Engineer: Which surface does this nanobody cover on its target, a C40 family peptidase from Tsukamurella?

Target: MQAALSRTGLPYSYGSAGPNSFDCSGLVYWSMKQAGMSVPRDSYGQLGGGRPVPVADLQPGDVVIYNGGSHAALYIGSGKVVHSVNYGTPVKVSPLNEMSVYAVRRY

Starting binder: DVQLQESGGGLVQAGGSLRLSCAASGSILSFHSMGWWRQAPGKEREFVARIDRGGRTNLADSVKGRFTISIDSAENTLALQMNRLKPEDTAVYYCFAVANEAYWGQGTQVTVSS

A model of the two together, with the target as the first chain:
């Protein structure tokens, strides 16, 4: 999760996985790789990997999936995620429930 | 909450310079990062520059070599030095900060005439 926070303020770019631009799953992929973990590259793969975690049991480093699988973020604790959302929006910290959580995966 | 206030925008001839400033209500050394984005009429906001807590900077390819981002910790301000301005740099420039959430300033207009 520290790796993802080091990328705040950087732009979204479709298909990008760092180090200086990211799509949503690309930020998760790059950040996990910095921690020595391998996750699938796209958000639907990220939804299908790891193990399911109830929202009540969220811990920093968990992958939060939104929009039925099309958006991915990293939980950083204190009810917050870090993610790269879309063009025109920097990599940012947001409240967990700004969007409806679809699933949580722990790798 | 973090409040951000931009200043220094204005009208300038092509080839000229402007320096934008952004004052923050909290200590900028506690933020994860700060930076500048811009939005031209009818276009999406686009990345210009950012600086992180450790002082590392990133600039958009379109402004590299012309713009410089810096922090003045004594004044608690973020600055963007814009040199060799072009008409395509015309936009509203927004300061942003990432702390516990993302925060944006109100924007300052920069107009570059040919």
């Amino acid at each position: 999760m520290q790796a993802a926070l080091s990328r705040t303020g950087l732009p979204y770019s479709y298909g990008s996985a760092g180090p200086n631009s990211f799509d949503c799953s690309g930020l998760v992929y790059w950040s996990m790789k910095q921690a020595g973990m391998s996750v699938p590259r796209d958000s639907y793969g990220q939804l299908g990997g790891g193990r399911p975690v109830p929202v009540a049991d969220l811990q920093p480093g968990d992958v939060v999936i939104y929009n039925g699988g099309s958006h991915a973020a990293l939980y950083i604790g204190s009810g917050k995620v870090v993610h790269s959302v879309n063009y025109g929006t920097p990599v940012k910290v947001s409240p967990l429930n700004e969007m409806s959580v679809y699933a949580v995966r722990r790798y | 909450d973090v409040q951000l206030q931009e200043s220094g925008g204005g009208l300038v001839q092509a080839g000229g310079s402007l320096r934008l400033s952004c004052a923050a209500s909290g200590s900028i050394l506690s933020f994860h990062s700060m930076g500048w984005w811009r939005q031209a009429p009818g276009k999406e906001r686009e990345f210009v520059a950012r600086i992180d807590r450790g002082g590392r900077t990133n600039l958009a390819d379109s402004v590299k070599g012309r713009f410089t981002i810096s922090i003045d910790s004594a004044e608690n301000t973020l600055a963007l030095q814009m040199n060799r301005l072009k008409p395509e740099d015309t936009a509203v420039y927004y300061c942003f900060a990432v702390a516990n959430e993302a925060y944006w300033g109100q924007g300052t207009q920069v107009t570059v005439s040919s």

Analyst: It covers the target's helix end at Leu5 to Arg7, the loop from Thr8 to Pro11, nearby Asn20, the loop from Tyr87 to Pro90, and strand residues Lys80 and Lys92 to Pro95. Numbering is sequential along each chain, with no antibody scheme. All structures and binding effects here are computed, not measured.

Engineer: Tell me whether the binder mutations R50Y/A99L affect binding.

Analyst: They seem to: predicted binding weakens greatly. Arg50 in CDR2 hydrogen-bonds to the target's Ser6 backbone and rests against its Leu10, while Ala99 in CDR3 only grazes its Val93. The variant has no reliable pose, and either larger or stiffer side chain could be responsible.

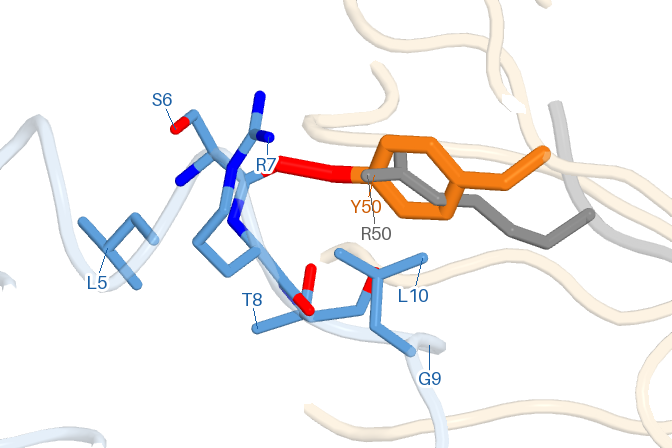
R50Y near target residues Leu5 to Leu10, with the old side chain gray, the new one orange and the target blue. Throughout, dashed lines are the polar contacts of just the one model drawn; some don't hold up in repeat predictions, and the text doesn't count them.

Engineer: Is S33N/E101W harmful or helpful?

Analyst: Harmful, the prediction suggests. Ser33 in CDR1 hydrogen-bonds to the target's Thr8, including its backbone, and Glu101 in CDR3 forms a salt bridge with its Lys80. Both polar anchors change together, and the resulting pose is too uncertain to separate their effects.

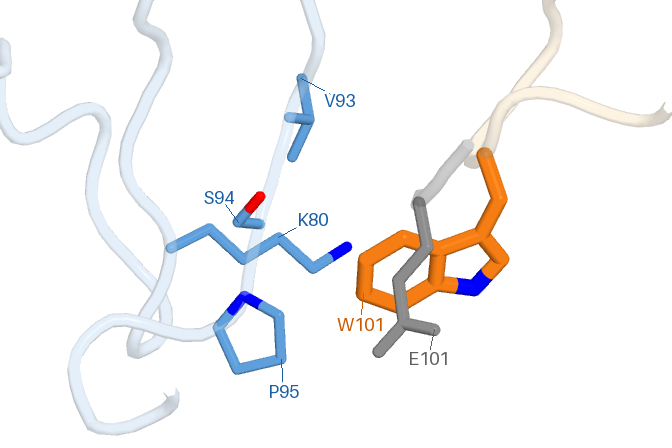
E101W beside the target's Lys80 and Val93 to Pro95.

Engineer: Weaker or stronger: the binder with F96G/E101D?

Analyst: Much weaker, as modelled, with no dependable placement. Phe96 in CDR3 lies against the target's Gly9 and Pro90, and glycine removes that ring. Aspartate keeps the charge at 101 but may fall short of the target's Lys80.

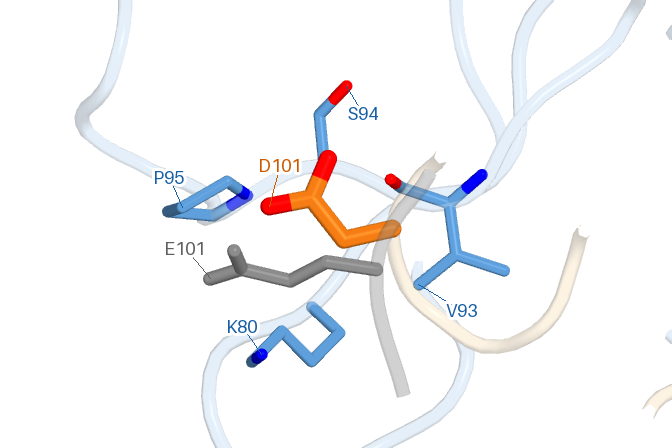
E101D laid onto the earlier design's pose, near the target's Lys80 and Val93 to Pro95.

Engineer: Does N100W make this binder stickier?

Analyst: No, far less sticky in the prediction. Asn100 in CDR3 hydrogen-bonds to the target's Lys80 through its own backbone, which tryptophan could also do, so contacts alone don't explain why the pose becomes uncertain. The bulk may disturb the loop.

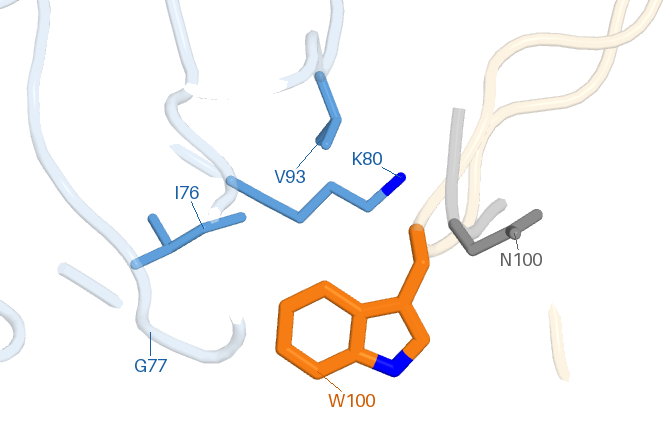
N100W near the target's Ile76, Gly77, Lys80 and Val93.

Engineer: Tell me whether R56P/F96P changes binding.

Analyst: It seems to: computed binding drops sharply, and no clear pose emerges. Removing Arg56 from CDR2 should ease repulsion with the target's Arg7, but the ring at 96 goes too. Proline also restricts the backbone and lacks an amide hydrogen, so either mutation could distort the binder.

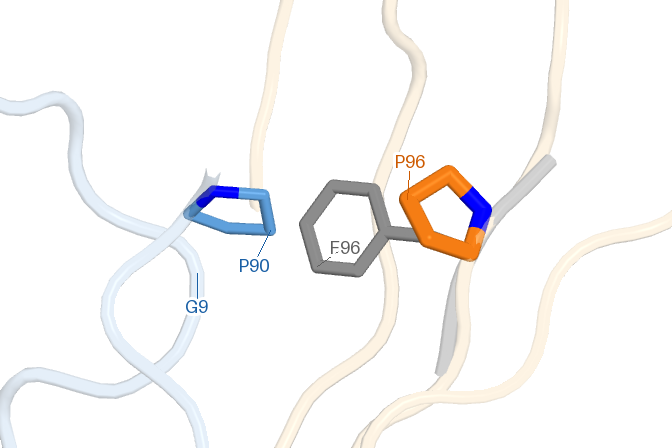
F96P laid onto the earlier design's pose, by the target's Gly9 and Pro90.

Engineer: Is E101W alone harmful or helpful?

Analyst: Helpful, by the prediction, and it becomes the current lead. The salt bridge gives way to tryptophan lying across the target's Lys80, Val93, Ser94 and Pro95. Covering that partly nonpolar patch is plausibly worth more than an exposed charge pair. This also implicates S33N in the earlier loss.

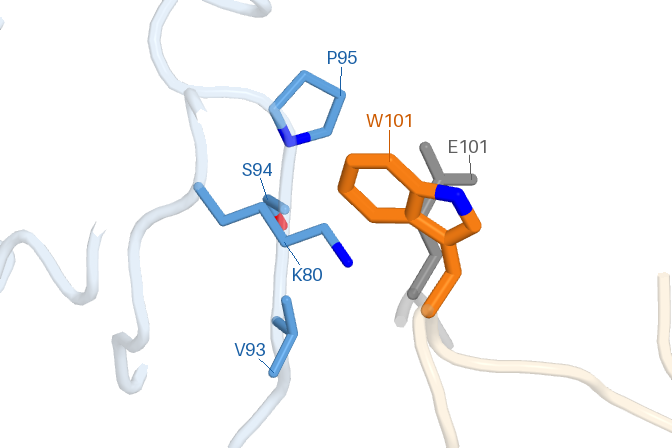
E101W with the target's Lys80, Val93, Ser94 and Pro95.

Engineer: Weaker or stronger: the current lead with H32Q/F96Y?

Analyst: Predicted to be much weaker, without a trustworthy pose. His32 in CDR1 leans on the target's Leu5, and glutamine gives up its flat ring. Tyrosine at 96 adds a hydroxyl that may not fit by the target's Gly9 and Pro90. Neither mutation is isolated.

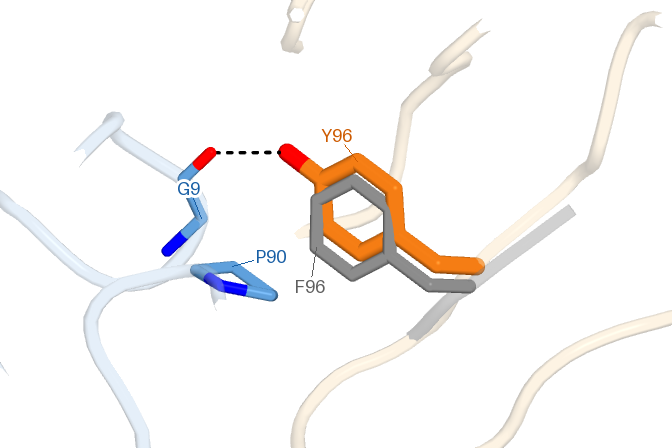
F96Y next to the target's Gly9 and Pro90.

Engineer: Does A102T make the binder stickier?

Analyst: No, it is expected to be far less sticky. Ala102 in CDR3 sits against the target's Lys92, and with threonine there is no convincing complex. Its hydroxyl, or its branch close to the backbone, may suit that spot poorly.

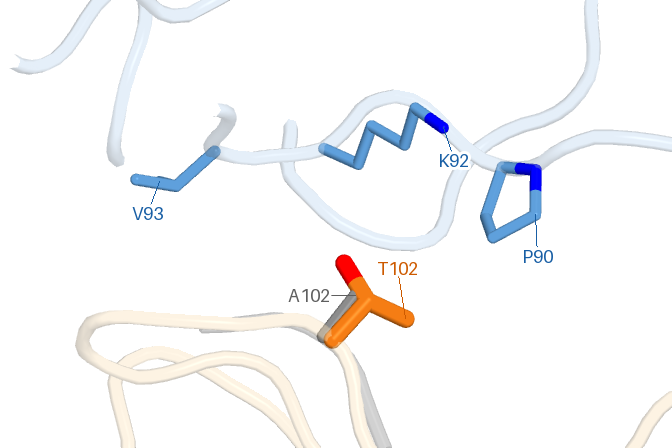
A102T near the target's Pro90, Lys92 and Val93.

Engineer: Tell me whether N58W/F96L affects binding.

Analyst: It seems to: modelled binding weakens, and the pose is unresolved. Asn58 in CDR2 touches the target's Leu10 and hydrogen-bonds to its Asn20, a bond tryptophan is unlikely to reproduce. Leucine keeps 96 nonpolar but not flat. Either could cause the loss.

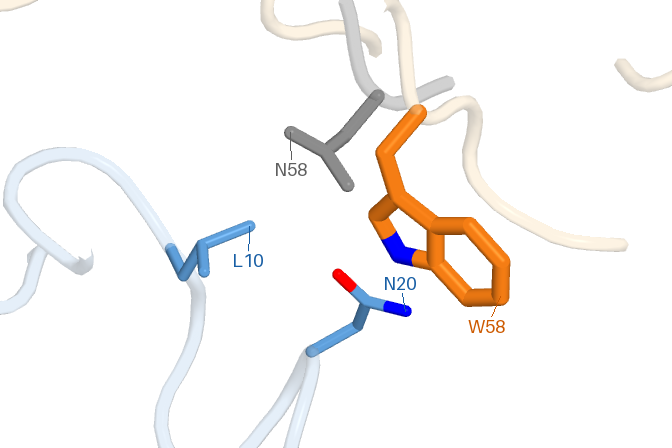
N58W beside the target's Leu10 and Asn20.

Engineer: Is F96A harmful or helpful?

Analyst: Very harmful, according to the prediction, which cannot place the binder with confidence. This isolates position 96: a methyl group probably leaves a gap where the ring meets the target's Gly9 and Pro90.

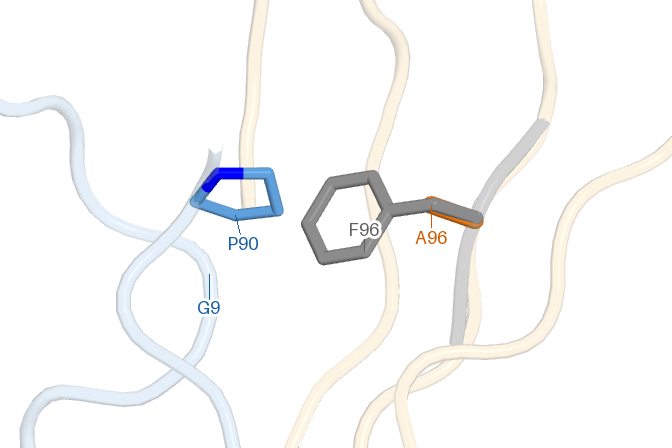
F96A laid onto the earlier design's pose, near the target's Gly9 and Pro90.

Engineer: Weaker or stronger: the binder with D52R?

Analyst: Weaker, as computed, with an uncertain pose. Asp52 in CDR2 only brushes the target's Ser6, so lost contact explains little. Arginine may add unwelcome positive charge near the target's Arg7, which already faces the binder's Arg50 and Arg56.

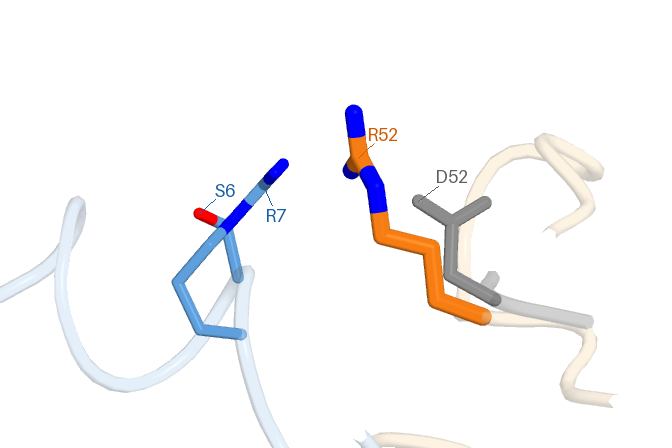
D52R by the target's Ser6 and Arg7.

Engineer: Does A102L make the binder stickier?

Analyst: Yes, stickier in the prediction, so it joins E101W in the current lead. Leucine keeps the contact with the target's Lys92 and also reaches its Pro90, presumably burying more nonpolar surface. In the binder's framework, Trp37 gains a hydrogen bond to the target's Gly9 backbone and Phe47 meets its Leu10. The binder's Phe96 loses Pro90, and Asn100 loses its bond to Lys80.

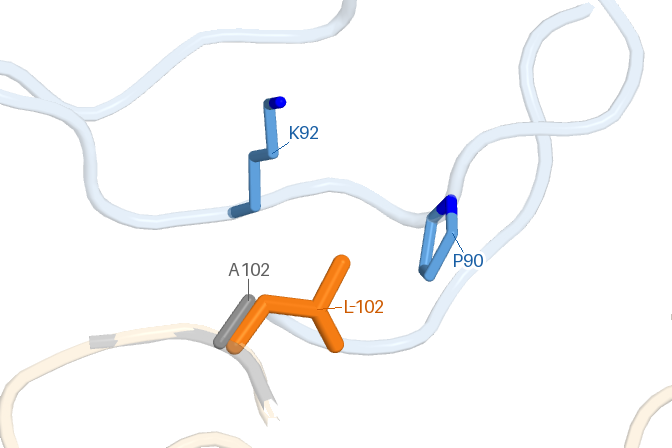
A102L with the target's Pro90 and Lys92.

Engineer: Tell me whether H32Y affects binding.

Analyst: It doesn't appear to in the prediction. Tyrosine rests on the target's Leu5 as histidine does, so either ring seems to serve. The current lead keeps His32.

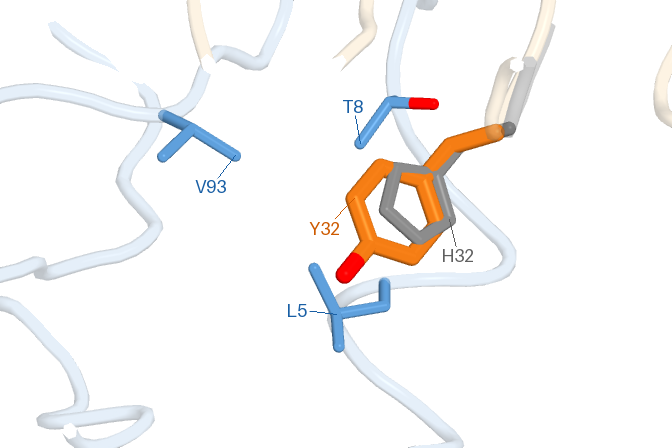
H32Y near the target's Leu5, Thr8 and Val93.

Engineer: Is H32Y/W101R harmful or helpful?

Analyst: Neither, as modelled, so it isn't kept. Arginine gives up tryptophan's broad patch and only skims the target's Val93. However, the binder's Tyr32 now reaches Val93 as well as Leu5, and its Val98 also meets Val93, which may compensate.

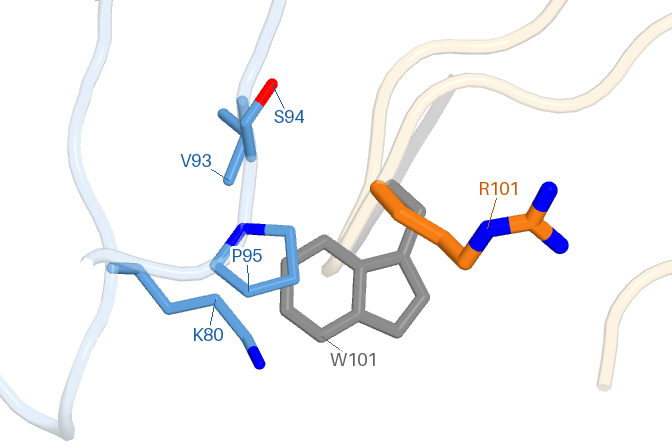
W101R beside the target's Lys80 and Val93 to Pro95.

Engineer: Weaker or stronger: the binder with R56E/F96H?

Analyst: Predicted to be stronger, and both mutations enter the current lead. Glu56 replaces repulsion with a salt bridge to the target's Arg7. His96 keeps a flat ring on the target's Gly9 and regains its Pro90, though the recently gained contacts of the binder's Trp37 and Phe47 disappear. The charge reversal is an appealing explanation, but neither mutation appears alone.

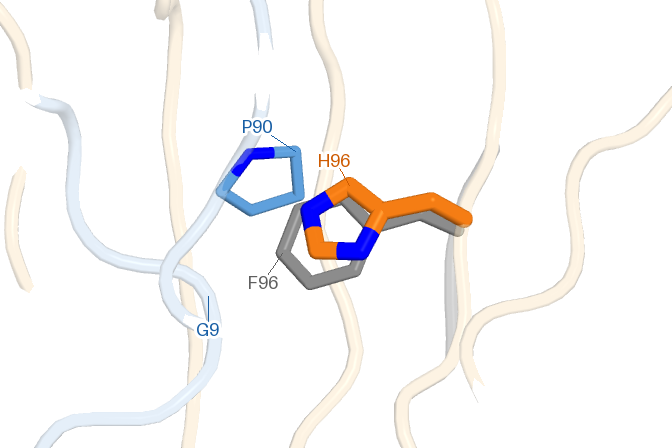
F96H with the target's Gly9 and Pro90.

Engineer: Does N58D/L102T make the binder stickier?

Analyst: No, computed binding is far weaker, with no settled pose. Aspartate puts a charge by the target's Leu10 and cannot donate a hydrogen bond to its Asn20. Threonine shortens the side chain that covers the target's Pro90 and Lys92. It fares badly at 102 on its own too, though N58D may contribute.

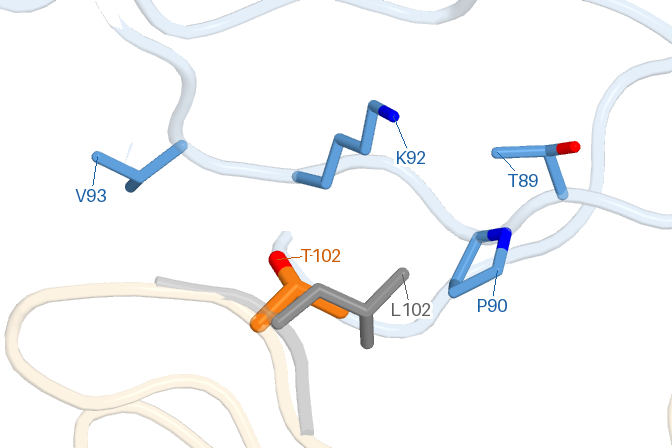
L102T near the target's Thr89, Pro90, Lys92 and Val93.

Engineer: Tell me whether R50W affects binding.

Analyst: It seems to: predicted binding falls steeply, and the pose becomes unreliable. In the current lead, Arg50 hydrogen-bonds to the target's backbone at Ser6 and Thr8 and lies along its Gly9 and Leu10. A rigid ring probably cannot replace those bonds, which appear to outweigh repulsion from the target's Arg7.

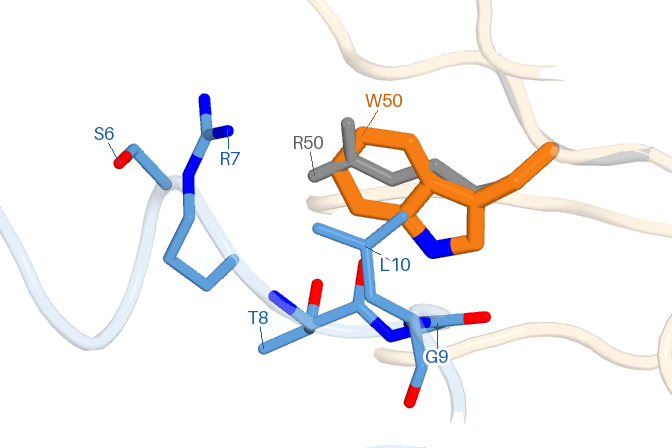
R50W laid onto the earlier design's pose, along the target's Ser6 to Leu10.

Engineer: Is D52S/V98T harmful or helpful?

Analyst: Helpful, the prediction indicates, and the current lead takes both. Ser52 has no consistent target contact, while Thr98 in CDR3 sits against the target's Thr8 as the similarly shaped valine does. The binder's His32 loses a contact with Thr8, and its His96 loses Pro90. The contacts don't explain this gain.

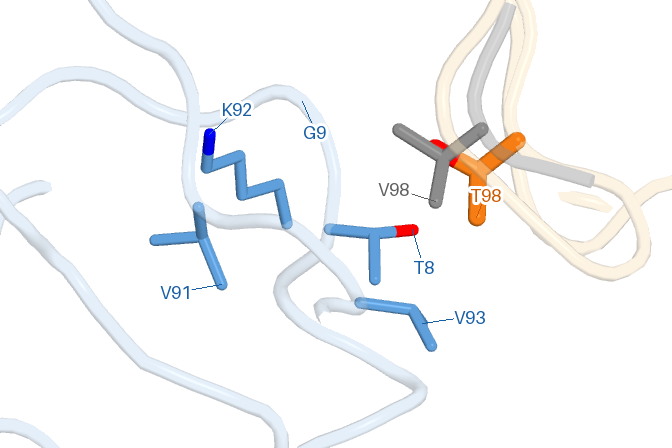
V98T near the target's Thr8, Gly9 and Val91 to Val93.

Engineer: Weaker or stronger: the binder with E56R/W101E?

Analyst: Much weaker, as modelled, so the current lead stays. Arg56 again faces the like charge of the target's Arg7, and Glu101 trades the broad tryptophan contact for the old salt bridge with its Lys80. Undoing both supports their combined value without dividing the credit.

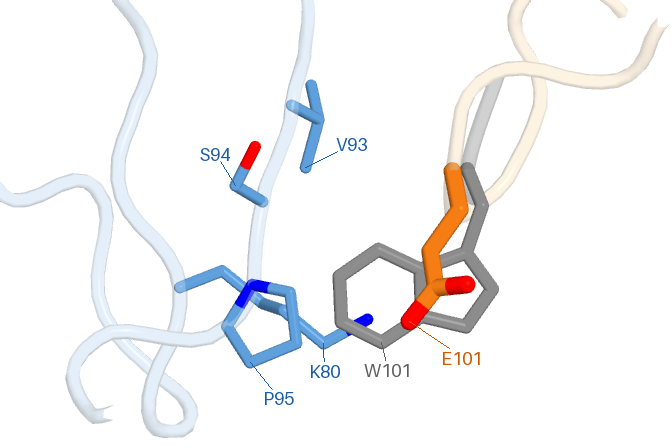
W101E beside the target's Lys80 and Val93 to Pro95.

Engineer: Which design comes out best overall?

Analyst: The one carrying D52S/R56E/F96H/V98T/E101W/A102L. It has a confidently modelled interface and is predicted to bind far better than the start.

Final binder: DVQLQESGGGLVQAGGSLRLSCAASGSILSFHSMGWWRQAPGKEREFVARISRGGETNLADSVKGRFTISIDSAENTLALQMNRLKPEDTAVYYCHATANWLYWGQGTQVTVSS

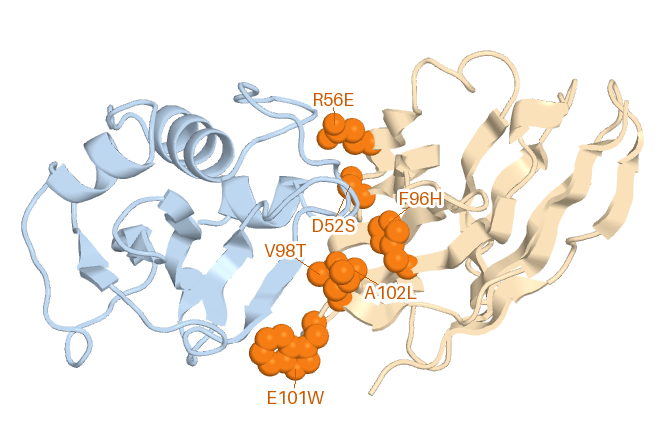
The whole final complex, with the target pale blue, the binder pale orange and side chains that differ from the start as orange spheres.

Engineer: What does this target want from a binder?

Analyst: The predictions favor hydrogen bonds along the target's Ser6 to Thr8, supplied by the binder's Arg50 and Ser33, with Asn58 bonding to the target's Asn20. They favor nonpolar cover from Trp101 over the target's Lys80 and Val93 to Pro95, and from Leu102 over its Pro90 and Lys92. Position 96 suits phenylalanine or histidine against the target's Gly9, and 32 accepts histidine or tyrosine against its Leu5. Glu56 opposite the target's Arg7 is favored, as are Ser52 and Thr98, but only within paired mutations.

The binder's framework Trp37, Arg45, Phe47 and Trp104 hold the target's Pro11 and Gly88 to Pro90, though no variant tests them. The predictions argue against large rings at 50 or 100, arginine at 52, a tiny side chain at 96, threonine at 102 and probably asparagine at 33.